Interviewer: The target is a DUF2845 domain-containing protein from Pseudomonadota, with this sequence: MPRAVTERGWRRAGALAVLMMATAPTFAGATCLHGEETVFACRTVQGKRIEVCDAGRTLSYAFGRPGQRPEIVLRVPRAAASTWQWQGVGRYLSYAVNLPNGNTEYSVFWGMDRLSDGHEVEAGVHVSIDGRPAATVRCAPGAAIEQNIEGIDLRAAD

The starting design is a 67-residue minibinder: MKVDEDKLYTKEEAEEIVESIFEEAEEKGITILSVQQIFEDDYATYYINLDDDGKPFRITFKFKLPQ

Predicted starting complex, target first:
């Protein structure tokens, strides 16, 4: 009965994402588990890593020093996550994936002010508590960012 | 499922507790809203938010980390 092995599989990684990641071994500490898709990954200005992974039935958010055990890991059912997708209007082009944890929300964002000089990307995570801004952690300017939030199949954010 | 919020479980005990919570939630139709771990230097804390037919509740417990 091969199904019994996979019933707890959301906690165990498979190697299906290897083809995209096999050519980038130097992206230090940046690995969703095997079988998960990377939704977002970056290094922050403080040298830490933000990572969002899509395991199909769940999404996860992890934060911490690269190459080490994360400081925070949050996992939510897919139905609890939501996304903001830029609607094609306005000066700010942006995408976000939102993961709730009780009264706290982690909103991982990637965006650009289309009218700014240089068109620099702004990316990171906004943390809100009871709907109020509590923290923002930003990706380091110029650092490589993996962003697959655009077009993600999640319910729209309210 | 009840846990002792003041006890420091082993990592293996914590994994068993989580599995037991998920099994009981499935049996009783309880929705798991989120699972969070916050890691300190020598221990971690689980925060599991659940919803029992519109009544949210949280299970919190701690476990040892290997040094």
């Amino acid at each position: 009965m091969p199904r019994a092995v996979t019933e707890r599989g959301w906690r165990r990684a498979g190697a299906l994402a290897v083809l995209m990641m096999a050519t980038a071994p130097t992206f230090a500490g940046a690995t969703c588990l095997h079988g998960e898709e990377t939704v977002f990954a970056c290094r922050t200005v403080q040298g830490k890593r933000i990572e969002v992974c899509d395991a199909g039935r769940t999404l996860s958010y992890a934060f911490g020093r690269p190459g080490q055990r994360p400081e925070i890991v949050l996992r939510v059912p897919r139905a609890a996550a939501s996304t903001w997708q830029w609607q094609g209007v306005g000066r700010y082009l942006s995408y976000a994936v939102n993961l709730p944890n009780g009264n706290t929300e982690y909103s991982v964002f990637w965006g650009m002010d289309r009218l700014s000089d240089g068109h620099e990307v702004e990316a990171g995570v906004h943390v809100s508590i009871d709907g109020r801004p509590a923290a923002t952690v930003r990706c380091a300017p110029g650092a490589a960012i993996e962003q697959n939030i655009e077009g993600i199949d999640l319910r729209a954010a309210d | 499922m009840k846990v002792d919020e003041d006890k420091l479980y082993t990592k293996e005990e914590a994994e068993e507790i989580v599995e037991s919570i998920f099994e009981e939630a499935e049996e009783k139709g309880i929705t798991i809203l989120s699972v969070q771990q916050i890691f300190e230097d020598d221990y971690a804390t689980y925060y599991i938010n659940l919803d029992d037919d519109g009544k949210p509740f949280r299970i919190t417990f701690k476990f040892k980390l290997p040094q």

Where does it sit?

Designer: Along the target strand running from Glu71 to Pro77, which pairs with the binder's first strand through backbone hydrogen bonds. The site also takes in the target's Arg69 and Pro70, in the preceding loop, and the region around its Asn101. All structures and binding outcomes here are computed predictions, not measurements.

Interviewer: I'm thinking about N49T. Binder Asn49, on the second strand, hydrogen-bonds to target Asn101. Worth it?

Designer: Probably not; binding is predicted to fall sharply. The mutant has no reliable placement on the target. Threonine's polar group is closer to the backbone, so it may be unable to reach Asn101.

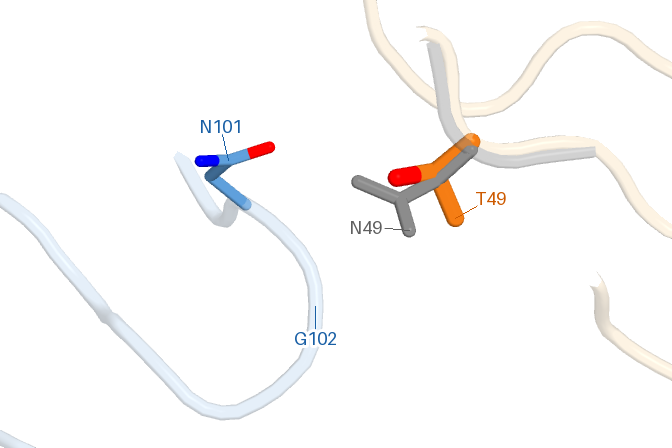
N49T near target Asn101 and Gly102, with the old side chain gray, the new one orange and target residues blue. The close-ups each come from a single predicted structure, whose polar contacts are dashed; the text counts only contacts that most of the models share.

Interviewer: Binder Ile38, on the first strand, only grazes target Glu71. Is the binder improved by I38V?

Designer: It appears so in the prediction, and this mutant becomes the baseline, the design that further mutations are made in and compared with. The binder shifts, and Val38 lightly touches target Glu71 and Ile72. Valine keeps the branching that suits a strand, and its smaller size may let the two strands settle together.

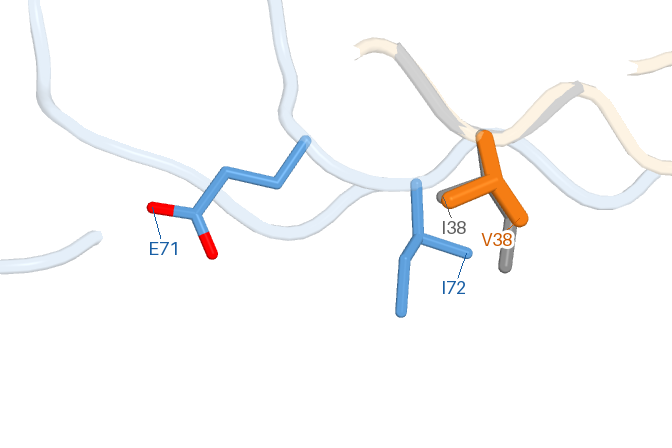
I38V beside target Glu71 and Ile72.

Interviewer: Binder Glu23, in the helix, has no consistent target contact. Phe39 rests against target Arg69, Pro70 and Glu71, with a backbone hydrogen bond to Glu71. Does E23S with F39Y gain or lose affinity?

Designer: It loses a great deal of predicted affinity, and no bound arrangement is convincing. Tyrosine's hydroxyl might fit poorly against the target loop, or serine might weaken the helix. The two effects can't be separated.

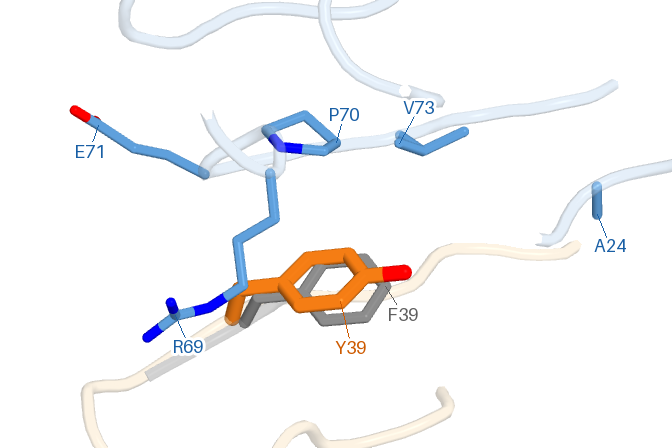
F39Y with target Arg69, Pro70, Glu71 and Val73.

Interviewer: Phe22, in the binder's helix, lies against target Leu16 and Met20. True or false: relative to the baseline, F22I would favor binding.

Designer: False; it is predicted to disfavor binding. The binder moves, and Ile22 has no lasting target contact. Isoleucine branches close to the backbone, which may suit the helix less well, though the cause is uncertain.

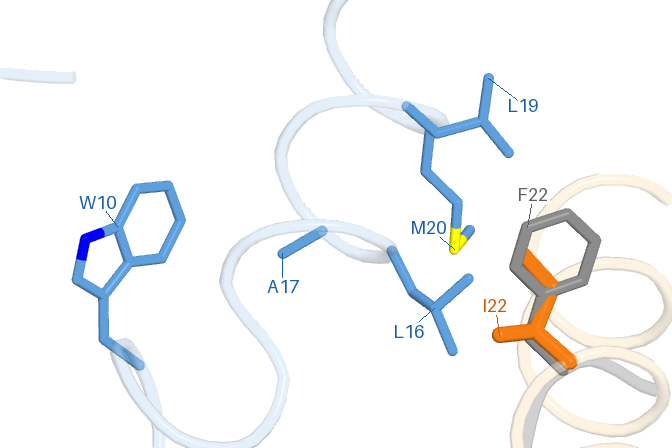
F22I with target Leu16, Ala17, Leu19 and Met20.

Interviewer: Binder Gln37, in the first strand, makes a backbone hydrogen bond with target Val73. Is Q37L expected to enhance or reduce affinity?

Designer: It is expected to reduce it greatly, with no dependable binding mode left. Leucine could make the same backbone bond, so that contact doesn't explain the loss. The position may prefer a polar, flexible side chain.

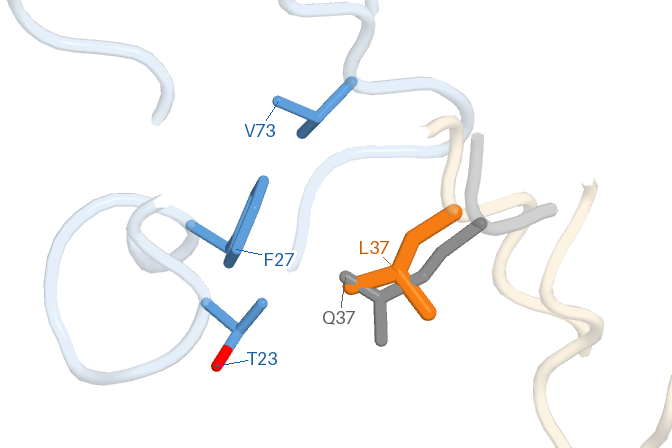
Q37L with target Thr23, Phe27 and Val73.

Interviewer: In the binder's helix, Lys11 has no regular target partner, while Phe22 meets target Leu16 and Met20. Would you expect K11L with F22E to loosen the hold?

Designer: No, the modelled hold tightens, and both mutations join I38V in the baseline. The binder repositions, but neither Leu11 nor Glu22 keeps a contact with the target. Direct contacts don't account for the gain, and this pair alone can't show which mutation matters.

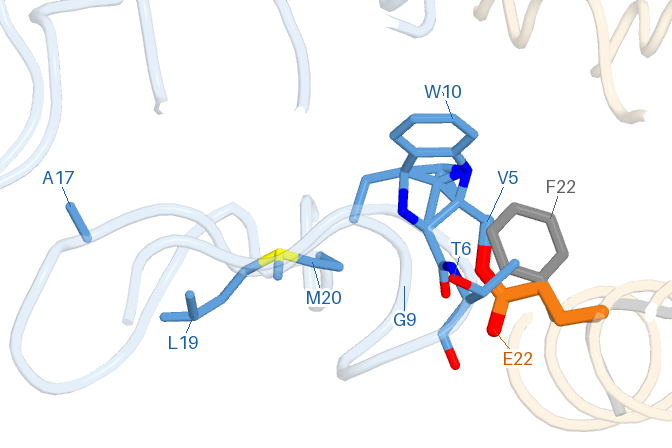
F22E with target Trp10, Ala17, Leu19 and Met20.

Interviewer: Binder Phe39 now lies against target Phe27, Arg69, Pro70 and Glu71. Pro66, in the binder's tail, makes no stable contact. Is F39I with P66I worth it?

Designer: Probably not; binding is predicted to fall. Ile39 keeps the backbone bond to Glu71 but packs only against Arg69, and Ile66 finds no partner. As the binder shifts, its Leu11 reaches target Arg69 and its Glu22 forms a salt bridge with target Arg75, while its Gln36 and Leu65 lose their packing against target Leu74 and Arg69, respectively. Losing the broad aromatic ring is a plausible cause, though P66I may contribute.

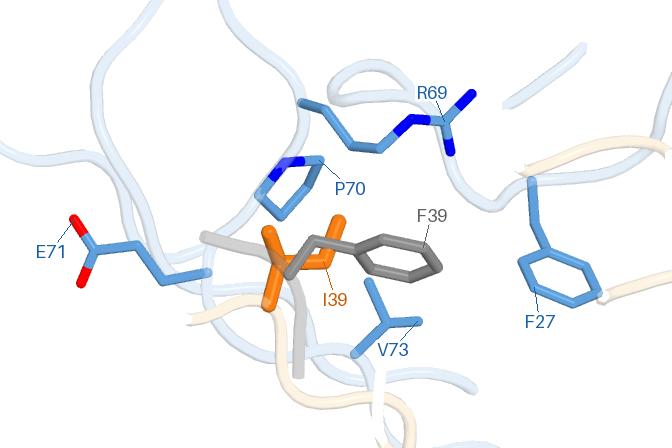
F39I with target Phe27, Arg69, Pro70 and Glu71.

Interviewer: Binder Val18, in the helix, has no persistent contact, and Asp41, in a loop, brushes target Arg69. Does V18L with D41L gain or lose affinity?

Designer: It loses heavily in the prediction. The binder moves, yet Leu18 still has no partner and Leu41 still brushes Arg69, so the contacts say little. Removing a negative charge near arginine could hurt, as could crowding the binder's own fold with Leu18.

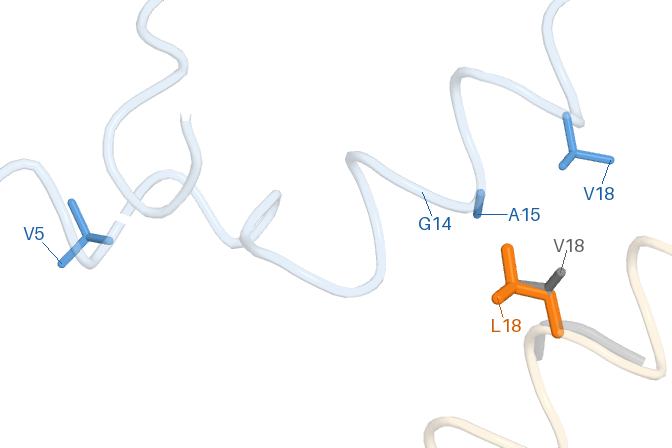
V18L with the target's Val5, Gly14, Ala15 and Val18.

Interviewer: Leu65, in the binder's tail loop, leans on target Arg69. True or false: L65R would favor binding.

Designer: False; it is predicted to disfavor binding strongly, and no trustworthy complex emerges. The likely problem is that a nonpolar packing partner for Arg69 becomes a positive charge that repels it.

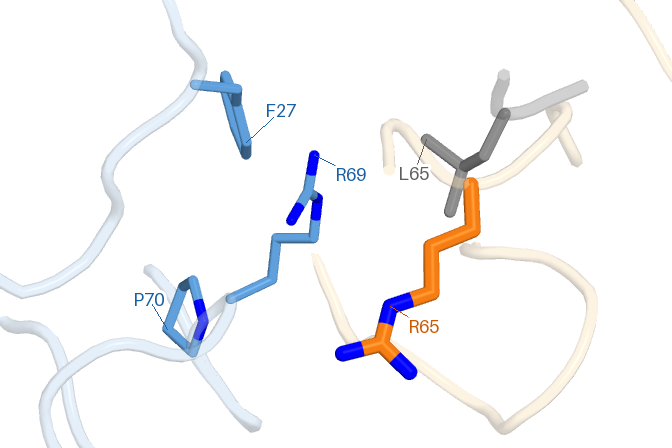
L65R with target Phe27, Arg69 and Pro70.

Interviewer: Binder Glu22 has no sustained target contact in the baseline. Is restoring phenylalanine with E22F expected to enhance or reduce affinity?

Designer: It is expected to do neither, so Glu22 stays. Phe22 settles against target Gly14 in a shifted arrangement, without benefit. Since undoing F22E costs nothing evident, K11L probably supplied the gain from that pair.

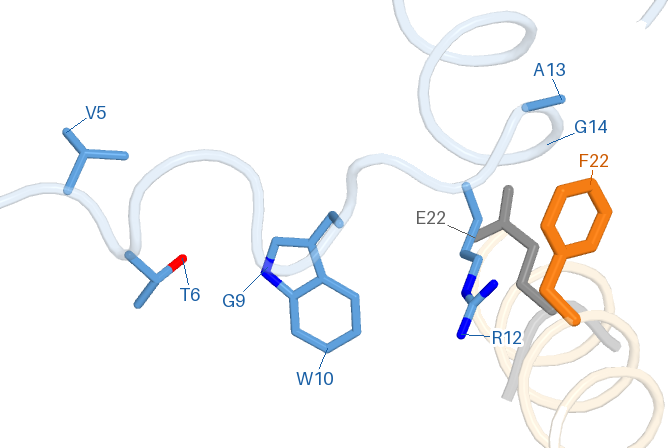
E22F with target Trp10, Arg12, Ala13 and Gly14.

Interviewer: Back to binder Leu65 and its contact with target Arg69. Would you expect L65V to loosen the hold?

Designer: Yes, the predicted hold loosens. Val65 still meets Arg69, but the binder shifts. Together with L65R, this suggests the position needs both nonpolar character and leucine's reach.

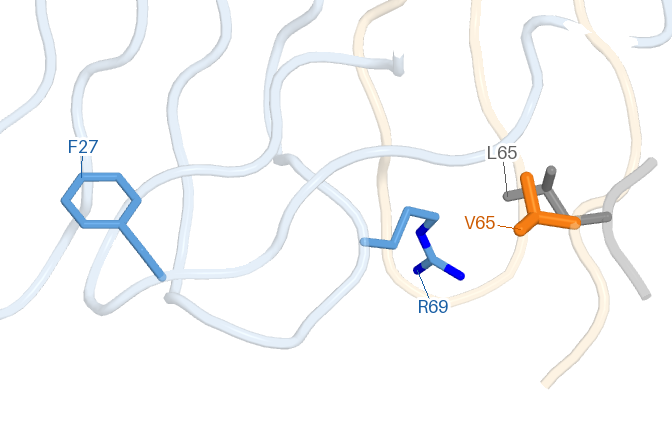
L65V with target Phe27 and Arg69.

Interviewer: Binder Leu11, in the helix, has no consistent contact with the target. Is L11V worth it?

Designer: Not for binding; no change is expected, and Leu11 stays. Val11 also lacks a partner, and the binder shifts so that its Gln36 stops packing against target Leu74. Perhaps removing lysine matters more than which of these nonpolar residues replaces it.

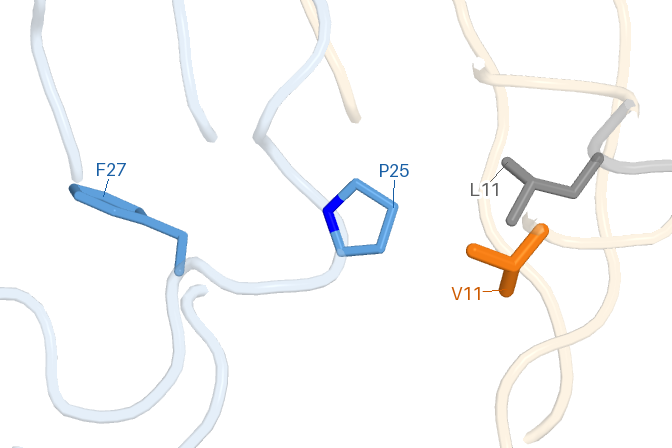
L11V with target Pro25 and Phe27.

Interviewer: Binder Gln36, in the first strand, sits against target Ile72, Leu74 and Asn101, and hydrogen-bonds to target Asn101 and Tyr106. Is the binder improved by Q36A?

Designer: It appears so; predicted binding improves, and Q36A enters the baseline. Ala36 touches only Leu74, while the binder adjusts and its Val38 packs against target Ile72. A nonpolar side chain may suit this hydrophobic patch better, since glutamine's hydrogen bonds might not repay the cost of taking its amide out of water.

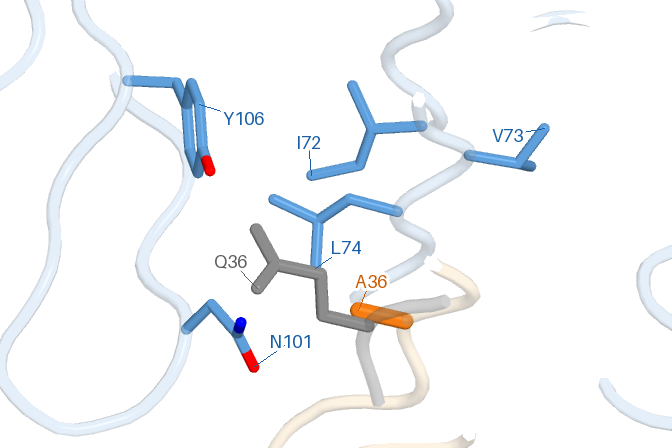
Q36A with target Ile72, Leu74, Asn101 and Tyr106.

Interviewer: On that same binder strand, Ser34 hydrogen-bonds to target Asn101, and Phe39 covers target Arg69, Pro70 and Glu71. Does S34Y with F39M gain or lose affinity?

Designer: It is predicted to lose a lot, and the mutant can't be placed with confidence. Tyrosine may be too bulky for serine's spot, and methionine lacks phenylalanine's flat face. Either or both could be responsible.

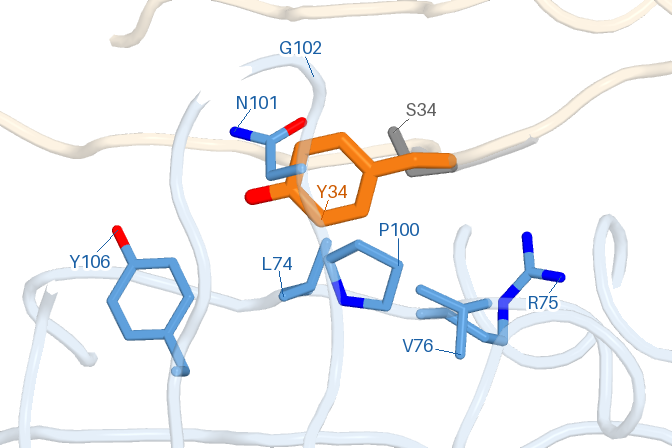
S34Y with target Leu74, Val76, Pro100 and Asn101.

Interviewer: Binder Ala36 touches target Leu74. True or false: relative to the baseline, A36L would favor binding.

Designer: False; computed binding is about the same, so Ala36 stays. Leu36 contacts target Leu74 and Asn101. With the accompanying shift, binder Leu11 reaches target Phe27 and binder Phe39 reaches target Val73, but binder Val38 loses its packing against target Ile72. Because leucine does as well as alanine, the advantage over glutamine seems to be about polarity more than size.

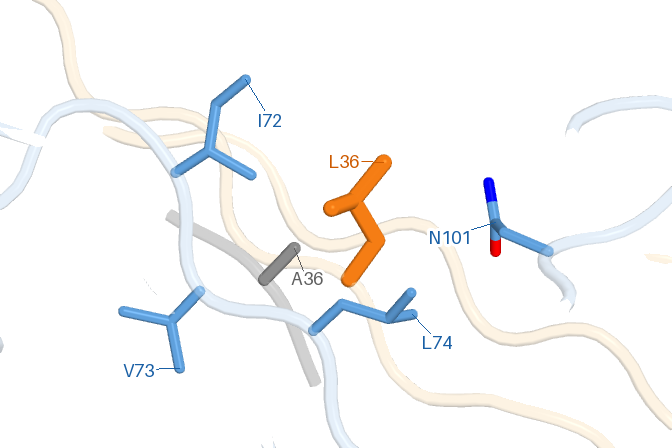
A36L with target Ile72, Val73, Leu74 and Asn101.

Interviewer: Take S34L alone, replacing the binder serine that hydrogen-bonds to target Asn101. Is it expected to enhance or reduce affinity?

Designer: It is expected to reduce it severely, leaving no credible bound arrangement. Leucine adds bulk and has no hydroxyl for that bond. Both mutants with a large residue here fare badly, which suggests a need for something small and polar.

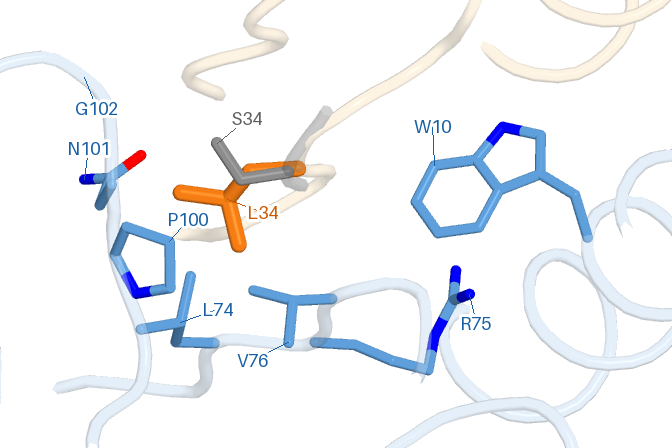
S34L with target Leu74, Val76, Pro100 and Asn101.

Interviewer: Early in the binder's first strand, Ile32 grazes target Pro77, and Leu33 skims target Val76, Pro77 and Ala80. Would you expect I32V with L33G to loosen the hold?

Designer: No, the modelled hold is unchanged, and neither mutation is kept. The light contacts survive a shift, Gly33 also brushes target Pro100, and binder Asn49 packs against target Gly102. The trimmed side chains probably contribute little.

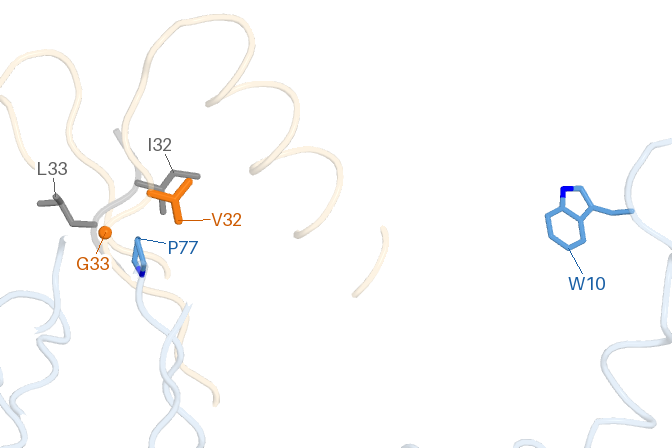
I32V and L33G with target Trp10 and Pro77.

Interviewer: With Ala36 in the baseline, binder Glu22 still has no regular partner. Is E22F worth it in this setting?

Designer: Not for binding; again no change is expected, and Glu22 stays. The binder moves, and Phe22 now lies against target Ala17, Met20 and Met21. Its partners vary from one design to another, so it probably has no specific pocket.

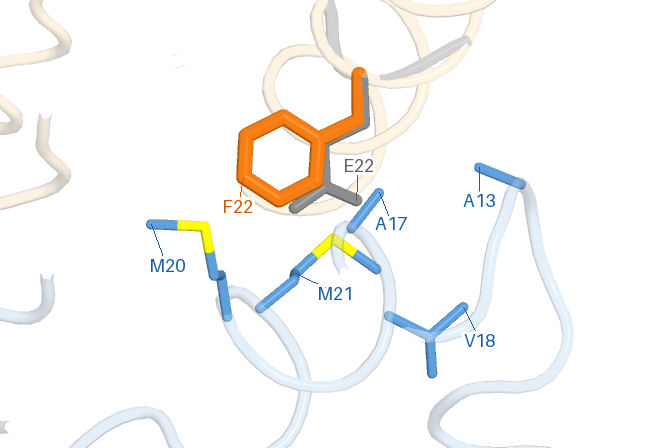
E22F with target Ala17, Met20 and Met21.

Interviewer: Binder Gln37 still pairs through its backbone with target Val73. Is the binder improved by Q37Y?

Designer: It appears not; predicted binding worsens greatly. Tyr37 keeps the backbone bond and adds packing against Val73, but the binder shifts and its Phe39 no longer packs against target Glu71. As with leucine, a bulky, more hydrophobic side chain may disturb how the strand sits.

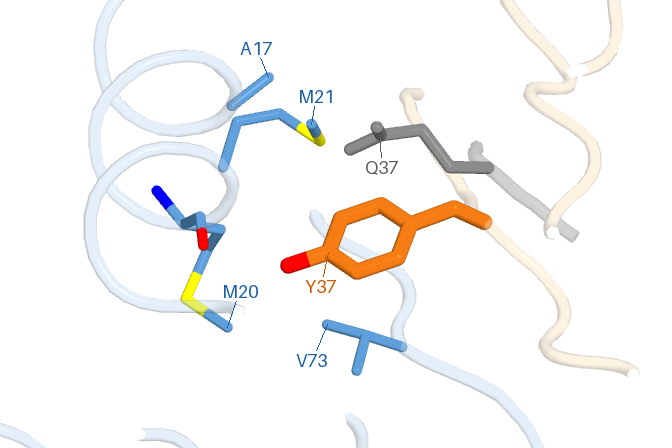
Q37Y with target Ala17, Met20, Met21 and Val73.

Interviewer: Which design is best overall?

Designer: The one carrying K11L, F22E, Q36A and I38V. It is predicted to bind far better than the start, with a confidently modelled interface. Its sequence is: MKVDEDKLYTLEEAEEIVESIEEEAEEKGITILSVAQVFEDDYATYYINLDDDGKPFRITFKFKLPQ

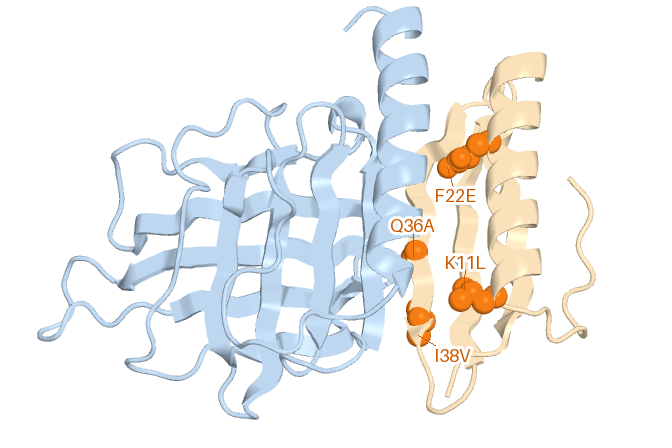
The whole final complex, with the target pale blue, the binder pale orange and the side chains changed by K11L, F22E, Q36A and I38V as orange spheres.

Interviewer: So what does this target want from a binder?

Designer: The predictions favor a paired strand, with binder Val35, Gln37 and Phe39 making backbone hydrogen bonds to target Arg75, Val73 and Glu71, respectively. At one end, the binder's small, polar Ser34 and Asn49 both hydrogen-bond to target Asn101. At the other, target Arg69 is met by the binder's aromatic Phe39, its nonpolar Leu65 and the backbone of its Asp41.

In between, they favor alanine or leucine at binder position 36, against target Leu74, and valine at 38, against target Ile72. Leucine or valine seems preferable to lysine at binder position 11, for reasons the contacts don't reveal. Binder position 22 accepts glutamate or phenylalanine, and 32 and 33 tolerate trimming.

On the binder, the predictions argue against bulk at 34, leucine or tyrosine at 37, threonine at 49, isoleucine at 22, and a positive or shorter side chain at 65. They also favor keeping Phe39 and Asp41, though that evidence comes only from paired mutations.